# Side-chain preferences of a minibinder against a putative zinc protease

The target is a putative ATP-dependent zinc protease domain-containing protein from Gammaproteobacteria. Its binding site is built from loops that mix charged, polar and hydrophobic side chains, and the binder is a helical protein of 73 residues. Every structure and effect on binding described here is computed by a model, not measured.

Target sequence: MSDDKMLVGALEVASLPDFEINGLHLRVDTGAATSSLHVDNIEEFNKNGDLWVRFDIHPDIYNVDVVARREAKVIDTRFVKSSSGEKQKRHLIETIFELNNQRWPIYISLSDRSSMTYMMLLGRQAMNGRVIVDPSQEYLASQES

Starting binder: REDPQFLYSIRRALRELQKRGGAPEAVLRQDPNEIEDFASLSPEVRAALERYFREEMPEAYEEFILPEVRRLQ

Co-folded model of the target and the binder:
């Protein structure tokens, strides 16, 4: 087992520096292939021939009135079925993720409904080759607040 | 101390209830950002949140809300 991997708990606090977001609470989810971020008010637009999305992030777990409106290029669009059988469009973006003073690019699936209970889930794509998870602990690579 | 993700969900849900219109006075008076735990909320606010989660986010209701409701019985 590599000694250069970061030890993380079930919960951590991270940053998305390209979105100028700090103090973002996340759940480490080894059951998820792709990370997800809870957003609201998704608006698609075209920029120089590429699909983009504009969306609201609520980055402050202690003040829900703080809203950060951000934009990102859509890397991929997927359609998934909800529990009701309806198709839901999911936008995949790429951005820099920062945890414990380490930065690397990750993919994030933007979720506007069923993930409202979590600010962010960190999935296997983001963890691959970089972290070891101790599910019995929390905030090993960050401070809770 | 409550799970931070649960507090986030409650605070977001309450703010959404306040925006929809038609919310009871007790719901309108509660500042979501002052919530520190579910059990300390008034029964009227708890009932409104319980209904909201049951209808809008059933998985979160089962995982977070229902256990708290059972504990308070």
């Amino acid at each position: 087992m590599s000694d250069d991997k970061m030890l993380v708990g079930a919960l951590e606090v991270a940053s998305l520096p390209d979105f100028e977001i700090n103090g973002l609470h996340l759940r480490v989810d080894t059951g998820a292939a792709t990370s997800s971020l809870h957003v609201d008010n998704i608006e698609e637009f075209n920029k120089n021939g590429d699909l983009w999305v504009r969306f609201d992030i609520h980055p402050d777990i202690y003040n829900v009135d703080v809203v950060a409106r951000r934009e990102a290029k859509v890397i991929d669009t997927r359609f998934v079925k909800s529990s009701s059988g309806e198709k839901q469009k999911r936008h995949l973006i790429e951005t820099i993720f920062e945890l414990n003073n380490q930065r690397w690019p990750i993919y994030i699936s933007l979720s506007d409904r069923s993930s409202m209970t979590y600010m962010m889930l960190l999935g296997r794509q983001a963890m691959n080759g970089r972290v070891i998870v101790d599910p019995s602990q929390e905030y090993l690579a960050s401070q809770e607040s | 101390r409550e799970d931070p993700q649960f507090l986030y969900s409650i605070r977001r849900a309450l703010r959404e209830l306040q925006k929809r219109g038609g919310a009871p006075e007790a719901v309108l008076r509660q500042d979501p950002n002052e919530i520190e735990d579910f059990a300390s909320l008034s029964p009227e606010v708890r009932a409104a949140l319980e209904r909201y989660f049951r209808e809008e986010m059933p998985e979160a209701y089962e995982e977070f809300i229902l256990p708290e409701v059972r504990r308070l019985q």

Initially, binder helix 1 lies against the target's His58–Asp65 loop and the segment around Thr117–Met119, with a reach to Asp40. Each round edits the incumbent, the best design so far, and is judged against it. All edits are to the binder.

## Helix 1 and the target loops

Round 1 introduces Q5M+R11G, and predicted binding is stronger. Binder Gln5 rests against target Tyr118 and hydrogen-bonds to the Met119 backbone, whereas methionine nestles among Ile61, Thr117, Tyr118 and Met119. Gly11 gives up arginine's hydrogen bond to the target's Ile61 backbone, and the binder's N-terminal salt bridges disappear. A flexible nonpolar side chain in a largely nonpolar patch plausibly outweighs these losses, though the edits are not tested separately. Both are carried forward.

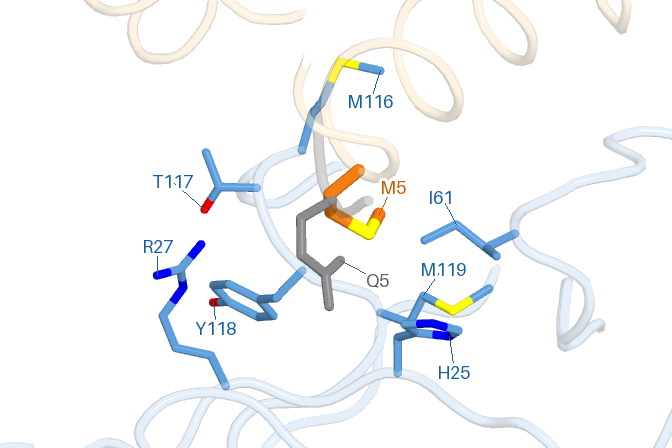
Q5M near target Ile61 and Met116–Met119, with the old side chain gray, the new one orange and target residues blue. In every panel, a dashed line is a polar contact in that particular model; the text follows the consensus of the predictions, so the two can differ.

With G11L+E59H, round 2 is far less likely to bind, by the model, and the incumbent stays. Binder Gly11 only grazes target Val64, while Glu59 on helix 4 hydrogen-bonds to target Ser83. The variant cannot be placed reliably, so crowding by leucine and loss of the serine contact remain conjectures.

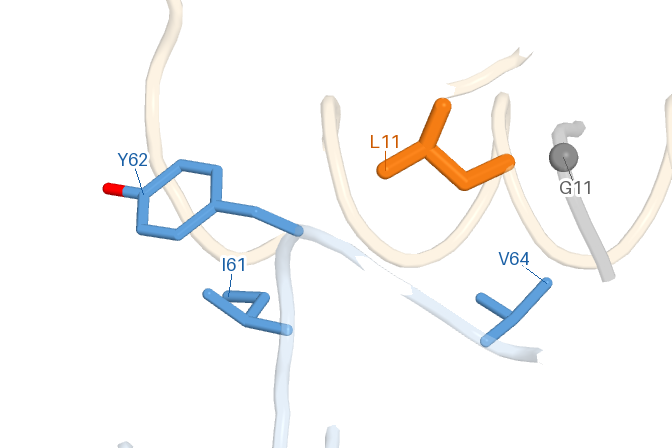
G11L beside target Ile61, Tyr62 and Val64.

Round 3 tries G11R+F64H; predicted binding is about unchanged, and neither edit is kept. Arg11 again bonds to the target's Ile61 backbone and leans on Val64, while His64 meets target Thr117 as phenylalanine does. Position 11 can evidently hold a long side chain, although binder Pro4 and Met5 lose touch with Ile61, perhaps offsetting the gain.

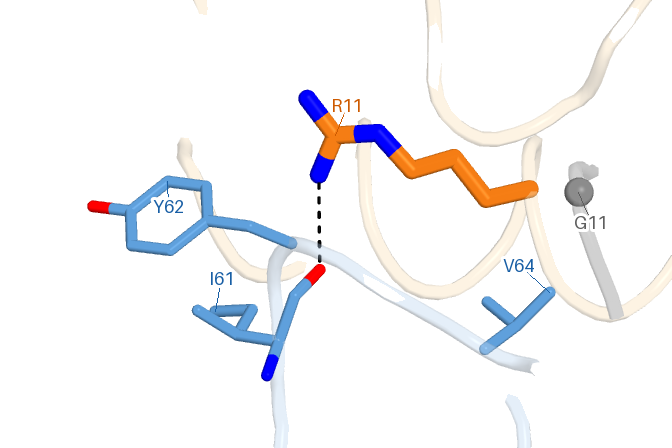
G11R beside target Ile61, Tyr62 and Val64.

## Asp40 and the His58–Asp65 loop

R12A+R15Q, in round 4, makes predicted binding far weaker and is discarded. In the incumbent, Arg12 forms a salt bridge with target Asp40 and a hydrogen bond with His58, and Arg15 pairs with target Asp65. Neither replacement offers these acids a positive charge, which may be why no dependable bound arrangement emerges.

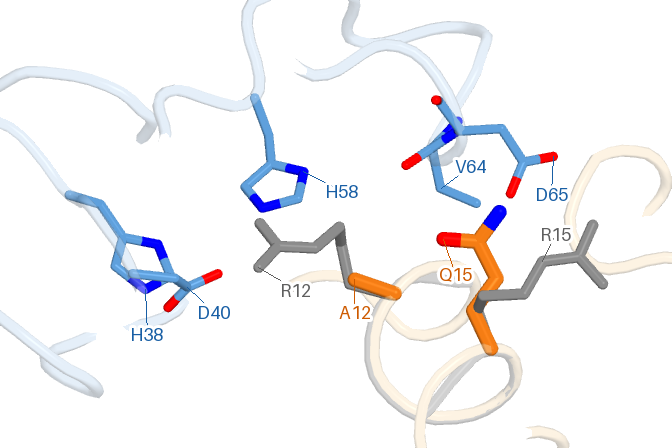
R12A+R15Q laid onto the incumbent's pose, near target Asp40, His58 and Asp65.

After P32W+F64N in round 5, predicted binding is weaker, so the incumbent stands. Binder loop residue Pro32 scarcely reaches target Val64, whereas tryptophan covers Tyr62–Val64 and hydrogen-bonds to Asp65. Binder position 64 moves from target Thr117 to Met116, and binder Tyr8, Ser9 and Asn33 lose hydrogen bonds. The added surface may come at the expense of existing polar contacts.

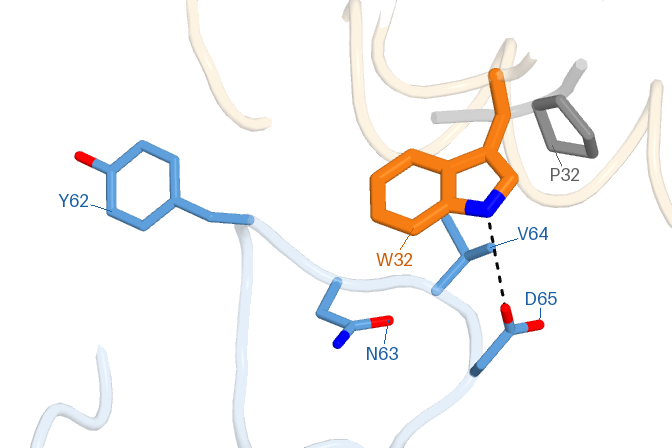
P32W alongside target Tyr62, Asn63, Val64 and Asp65.

Round 6, P4N+G11L, gives far weaker predicted binding and is set aside. Binder Pro4 normally sits against target Ile61, a nonpolar contact that asparagine would probably make poorly. Leucine at position 11 is again a suspect, but without a trustworthy complex the cause is unresolved.

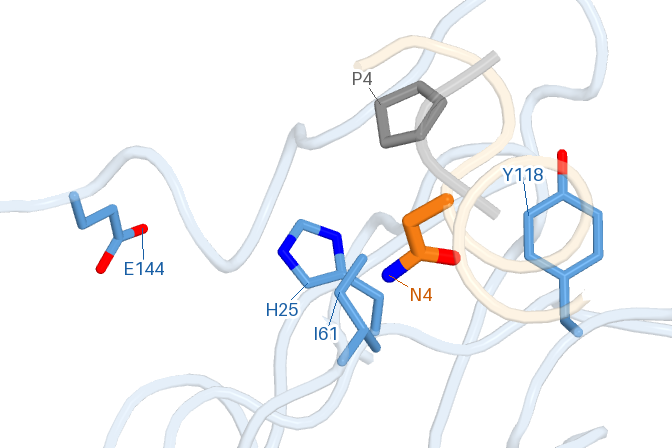
P4N near target His25, Ile61, Tyr118 and Glu144.

The model rates R12N+R15M, round 7, far less likely to bind, and the incumbent keeps its arginines. The variant has no well-defined placement. Asparagine can hydrogen-bond and methionine retains much of arginine's length, yet together they apparently cannot replace the salt bridges to target Asp40 and Asp65.

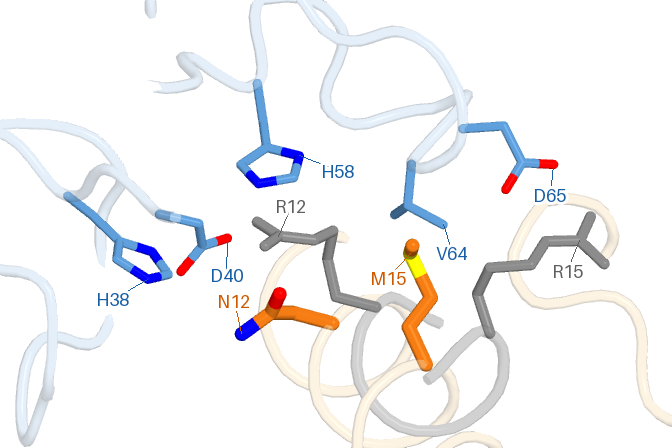
R12N+R15M near target Asp40, His58 and Asp65.

In round 8, Y8D+F64Y greatly weakens predicted binding and is rejected. Binder Tyr8 lies among target Ile61, Val64 and Met119 and bonds to the His58 backbone. Aspartate would put a short, charged group in that hydrophobic space. This seems more disruptive than adding a hydroxyl near target Thr117, although the modelled complex is too uncertain to tell.

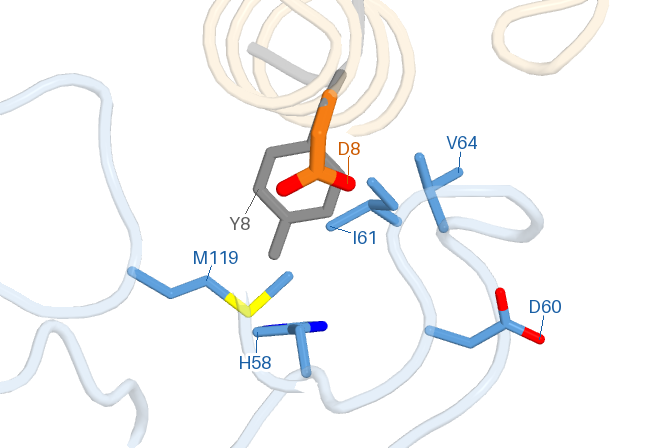
Y8D among target His58, Asp60, Ile61, Val64 and Met119.

Round 9 brings R12G+R15L, for which predicted binding is far weaker; the incumbent is retained. The partners of target Asp40 and Asp65 are once more removed, and no convincing complex results. Glycine may also loosen helix 1, but lost charge is the explanation shared with rounds 4 and 7.

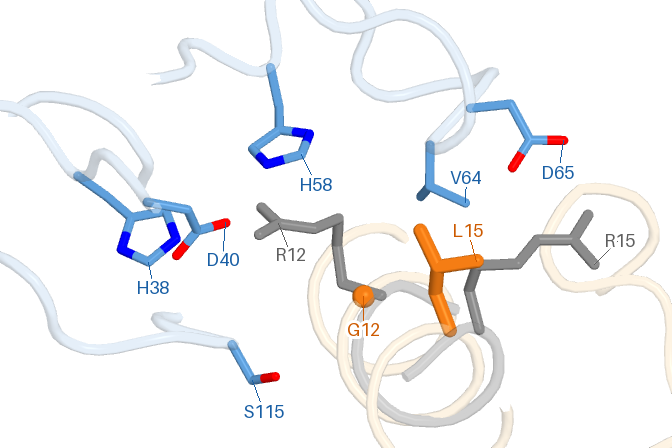
R12G+R15L near target Asp40, His58 and Asp65.

R15H+F53E leaves the round 10 design much less likely to bind, by the model, and is dropped. His15 touches target Val64 and hydrogen-bonds to Asp65, but the salt bridge is gone. Position 53, on helix 3, makes no steady target contact in either form, so glutamate there might instead disturb the binder's fold. Either edit could be responsible.

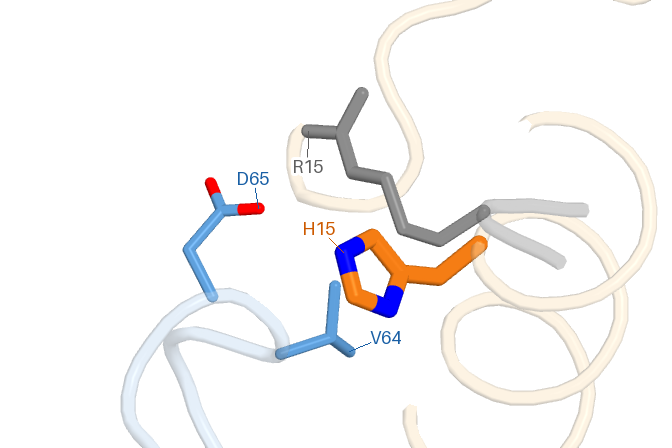
R15H beside target Val64 and Asp65.

## Around Arg113, Met116 and Asn63

Round 11 pairs G11Y+E56Y, and predicted binding weakens sharply, leaving the incumbent in place. Tyrosine adds a rigid ring where glycine just brushes target Val64, and replacing Glu56 on helix 3 removes the charge that pairs with target Arg113. Both are plausible costs, though the variant's position is uncertain.

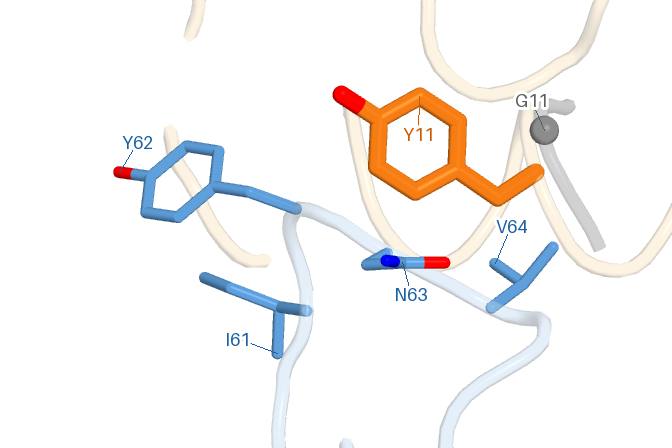
G11Y beside target Ile61, Tyr62, Asn63 and Val64.

For S9Y+N33G, round 12, predicted binding is far weaker and neither edit survives. Binder Ser9 fits against target Met116 and bonds to its backbone, while Asn33, in a binder loop, hydrogen-bonds to target Asn63, Asp65 and the Val64 backbone. Tyrosine may be too large, and glycine has no side chain to sustain such a network. No reliable structure distinguishes these explanations.

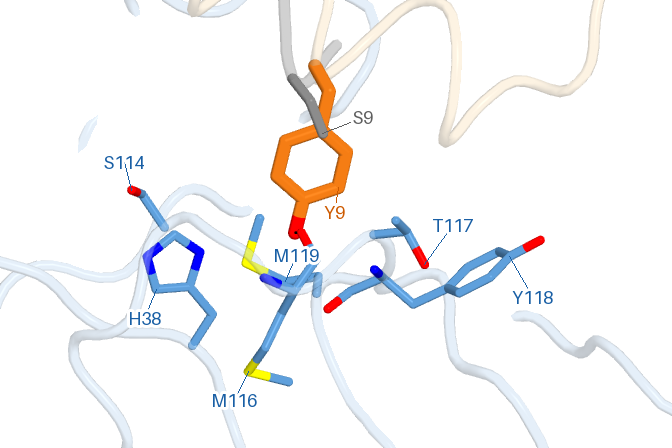
S9Y near target His38, Ser114 and Met116–Met119.

Round 13 tests N33D+M57L, which the model finds far less likely to bind, so the incumbent continues. Aspartate lacks asparagine's side-chain hydrogen-bond donor and could repel target Asp65. Branched leucine may also fit target Met116 less well than binder Met57 does. Both readings are tentative, since the variant finds no clear seat on the target.

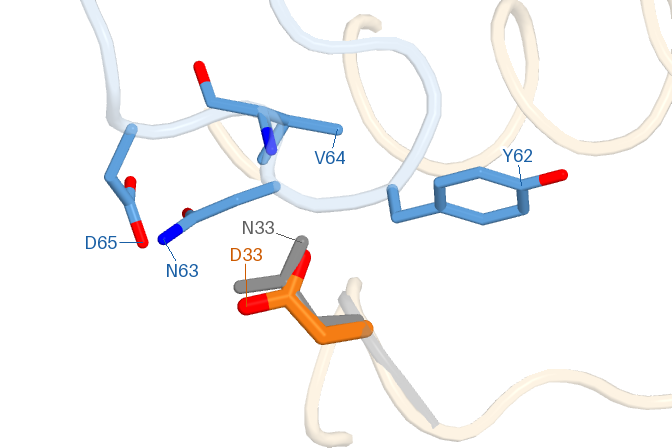
N33D laid onto the incumbent's pose, beside target Tyr62–Asp65.

With Y8R+G11V in round 14, predicted binding is much weaker and the pair is abandoned. Arginine replaces the ring lying among target Ile61, Val64 and Met119 with a charge, while valine adds branching close to the helix backbone. Either could explain why the model cannot settle on a complex.

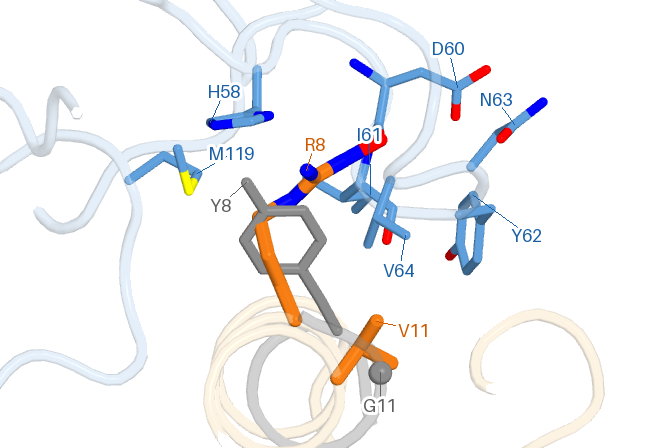
Y8R+G11V near target His58, Ile61, Val64 and Met119.

Round 15 applies S9T+A13G, and the design is more likely to bind, by the model. Thr9 stays against target Met116, though without serine's bond to its backbone, and position 13 has no steady target contact before or after. Binder Met5 now also reaches Met116, and Tyr8 rests on target His58, bonding to its side chain instead of its backbone. The salt bridge from binder Glu56 to target Arg113 is lost. Closer nonpolar packing may explain the gain, which cannot be assigned to either edit. Both enter the incumbent.

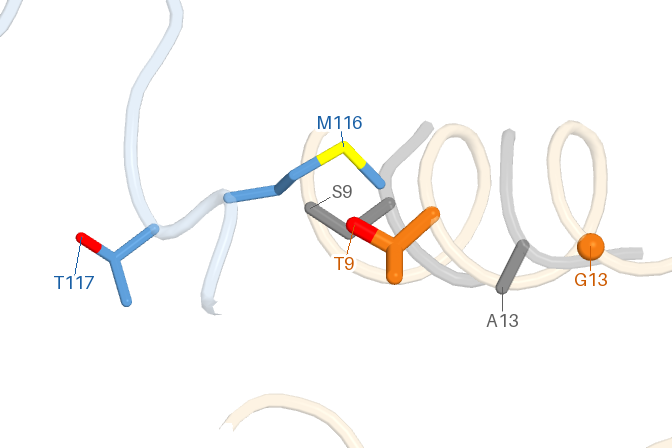
S9T+A13G near target Met116 and Thr117.

T9L+G11R, in round 16, yields far weaker predicted binding and is not adopted. The binder shifts: Leu9 only skims target Met116 and Thr117, while Arg11 bonds to the Ile61 backbone and lies against Tyr62 and Val64. Binder Pro4 and Met5 leave Ile61, and Met5 also leaves Met116. Because Arg11 is tolerated in round 3, leucine is the likelier cause.

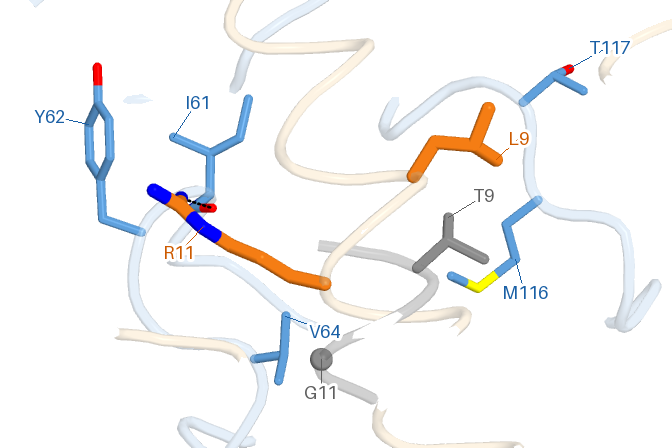
T9L+G11R near target Ile61, Tyr62, Val64, Met116 and Thr117.

## The interface as a whole

The best design carries Q5M+S9T+R11G+A13G. Its predicted binding is far stronger than that of the starting binder, and its interface is modelled with confidence.

Final binder: REDPMFLYTIGRGLRELQKRGGAPEAVLRQDPNEIEDFASLSPEVRAALERYFREEMPEAYEEFILPEVRRLQ

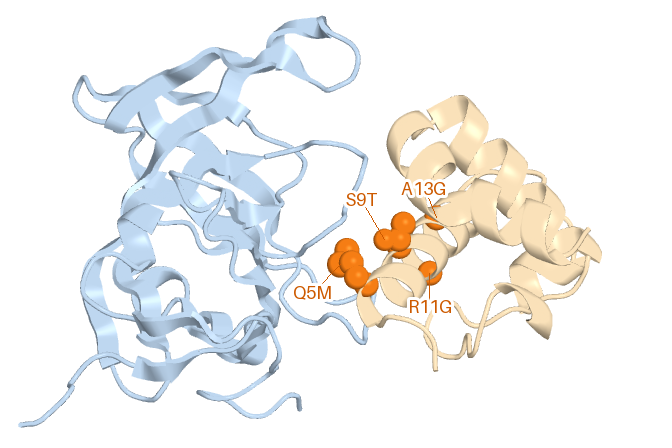
The final complex, with the target pale blue, the binder pale orange and side chains that differ from the start as orange spheres.

Since the edits come in pairs, preferences at single positions are inferences. The predictions favor a hydrophobic face on helix 1: Pro4 against target Ile61 and Tyr62, Met5 between Ile61 and Met116–Met119, and aromatic Tyr8 spanning His58, Ile61, Val64 and Met119. Beside it they favor positive Arg12 and Arg15 opposite target Asp40 and Asp65, and a neutral amide, Asn33, against Asn63–Asp65. Binder Met57, Ala60 and Phe64 cover target Ser114–Thr117, while Glu59 engages Ser83 and Arg113.

Position 9 appears to suit a small side chain such as serine or threonine, and position 11 glycine or arginine. The predictions argue against bulk at position 9, hydrophobic or aromatic residues at 11, either charge at 8, replacing Asn33, and removing the arginines that face the target's aspartates.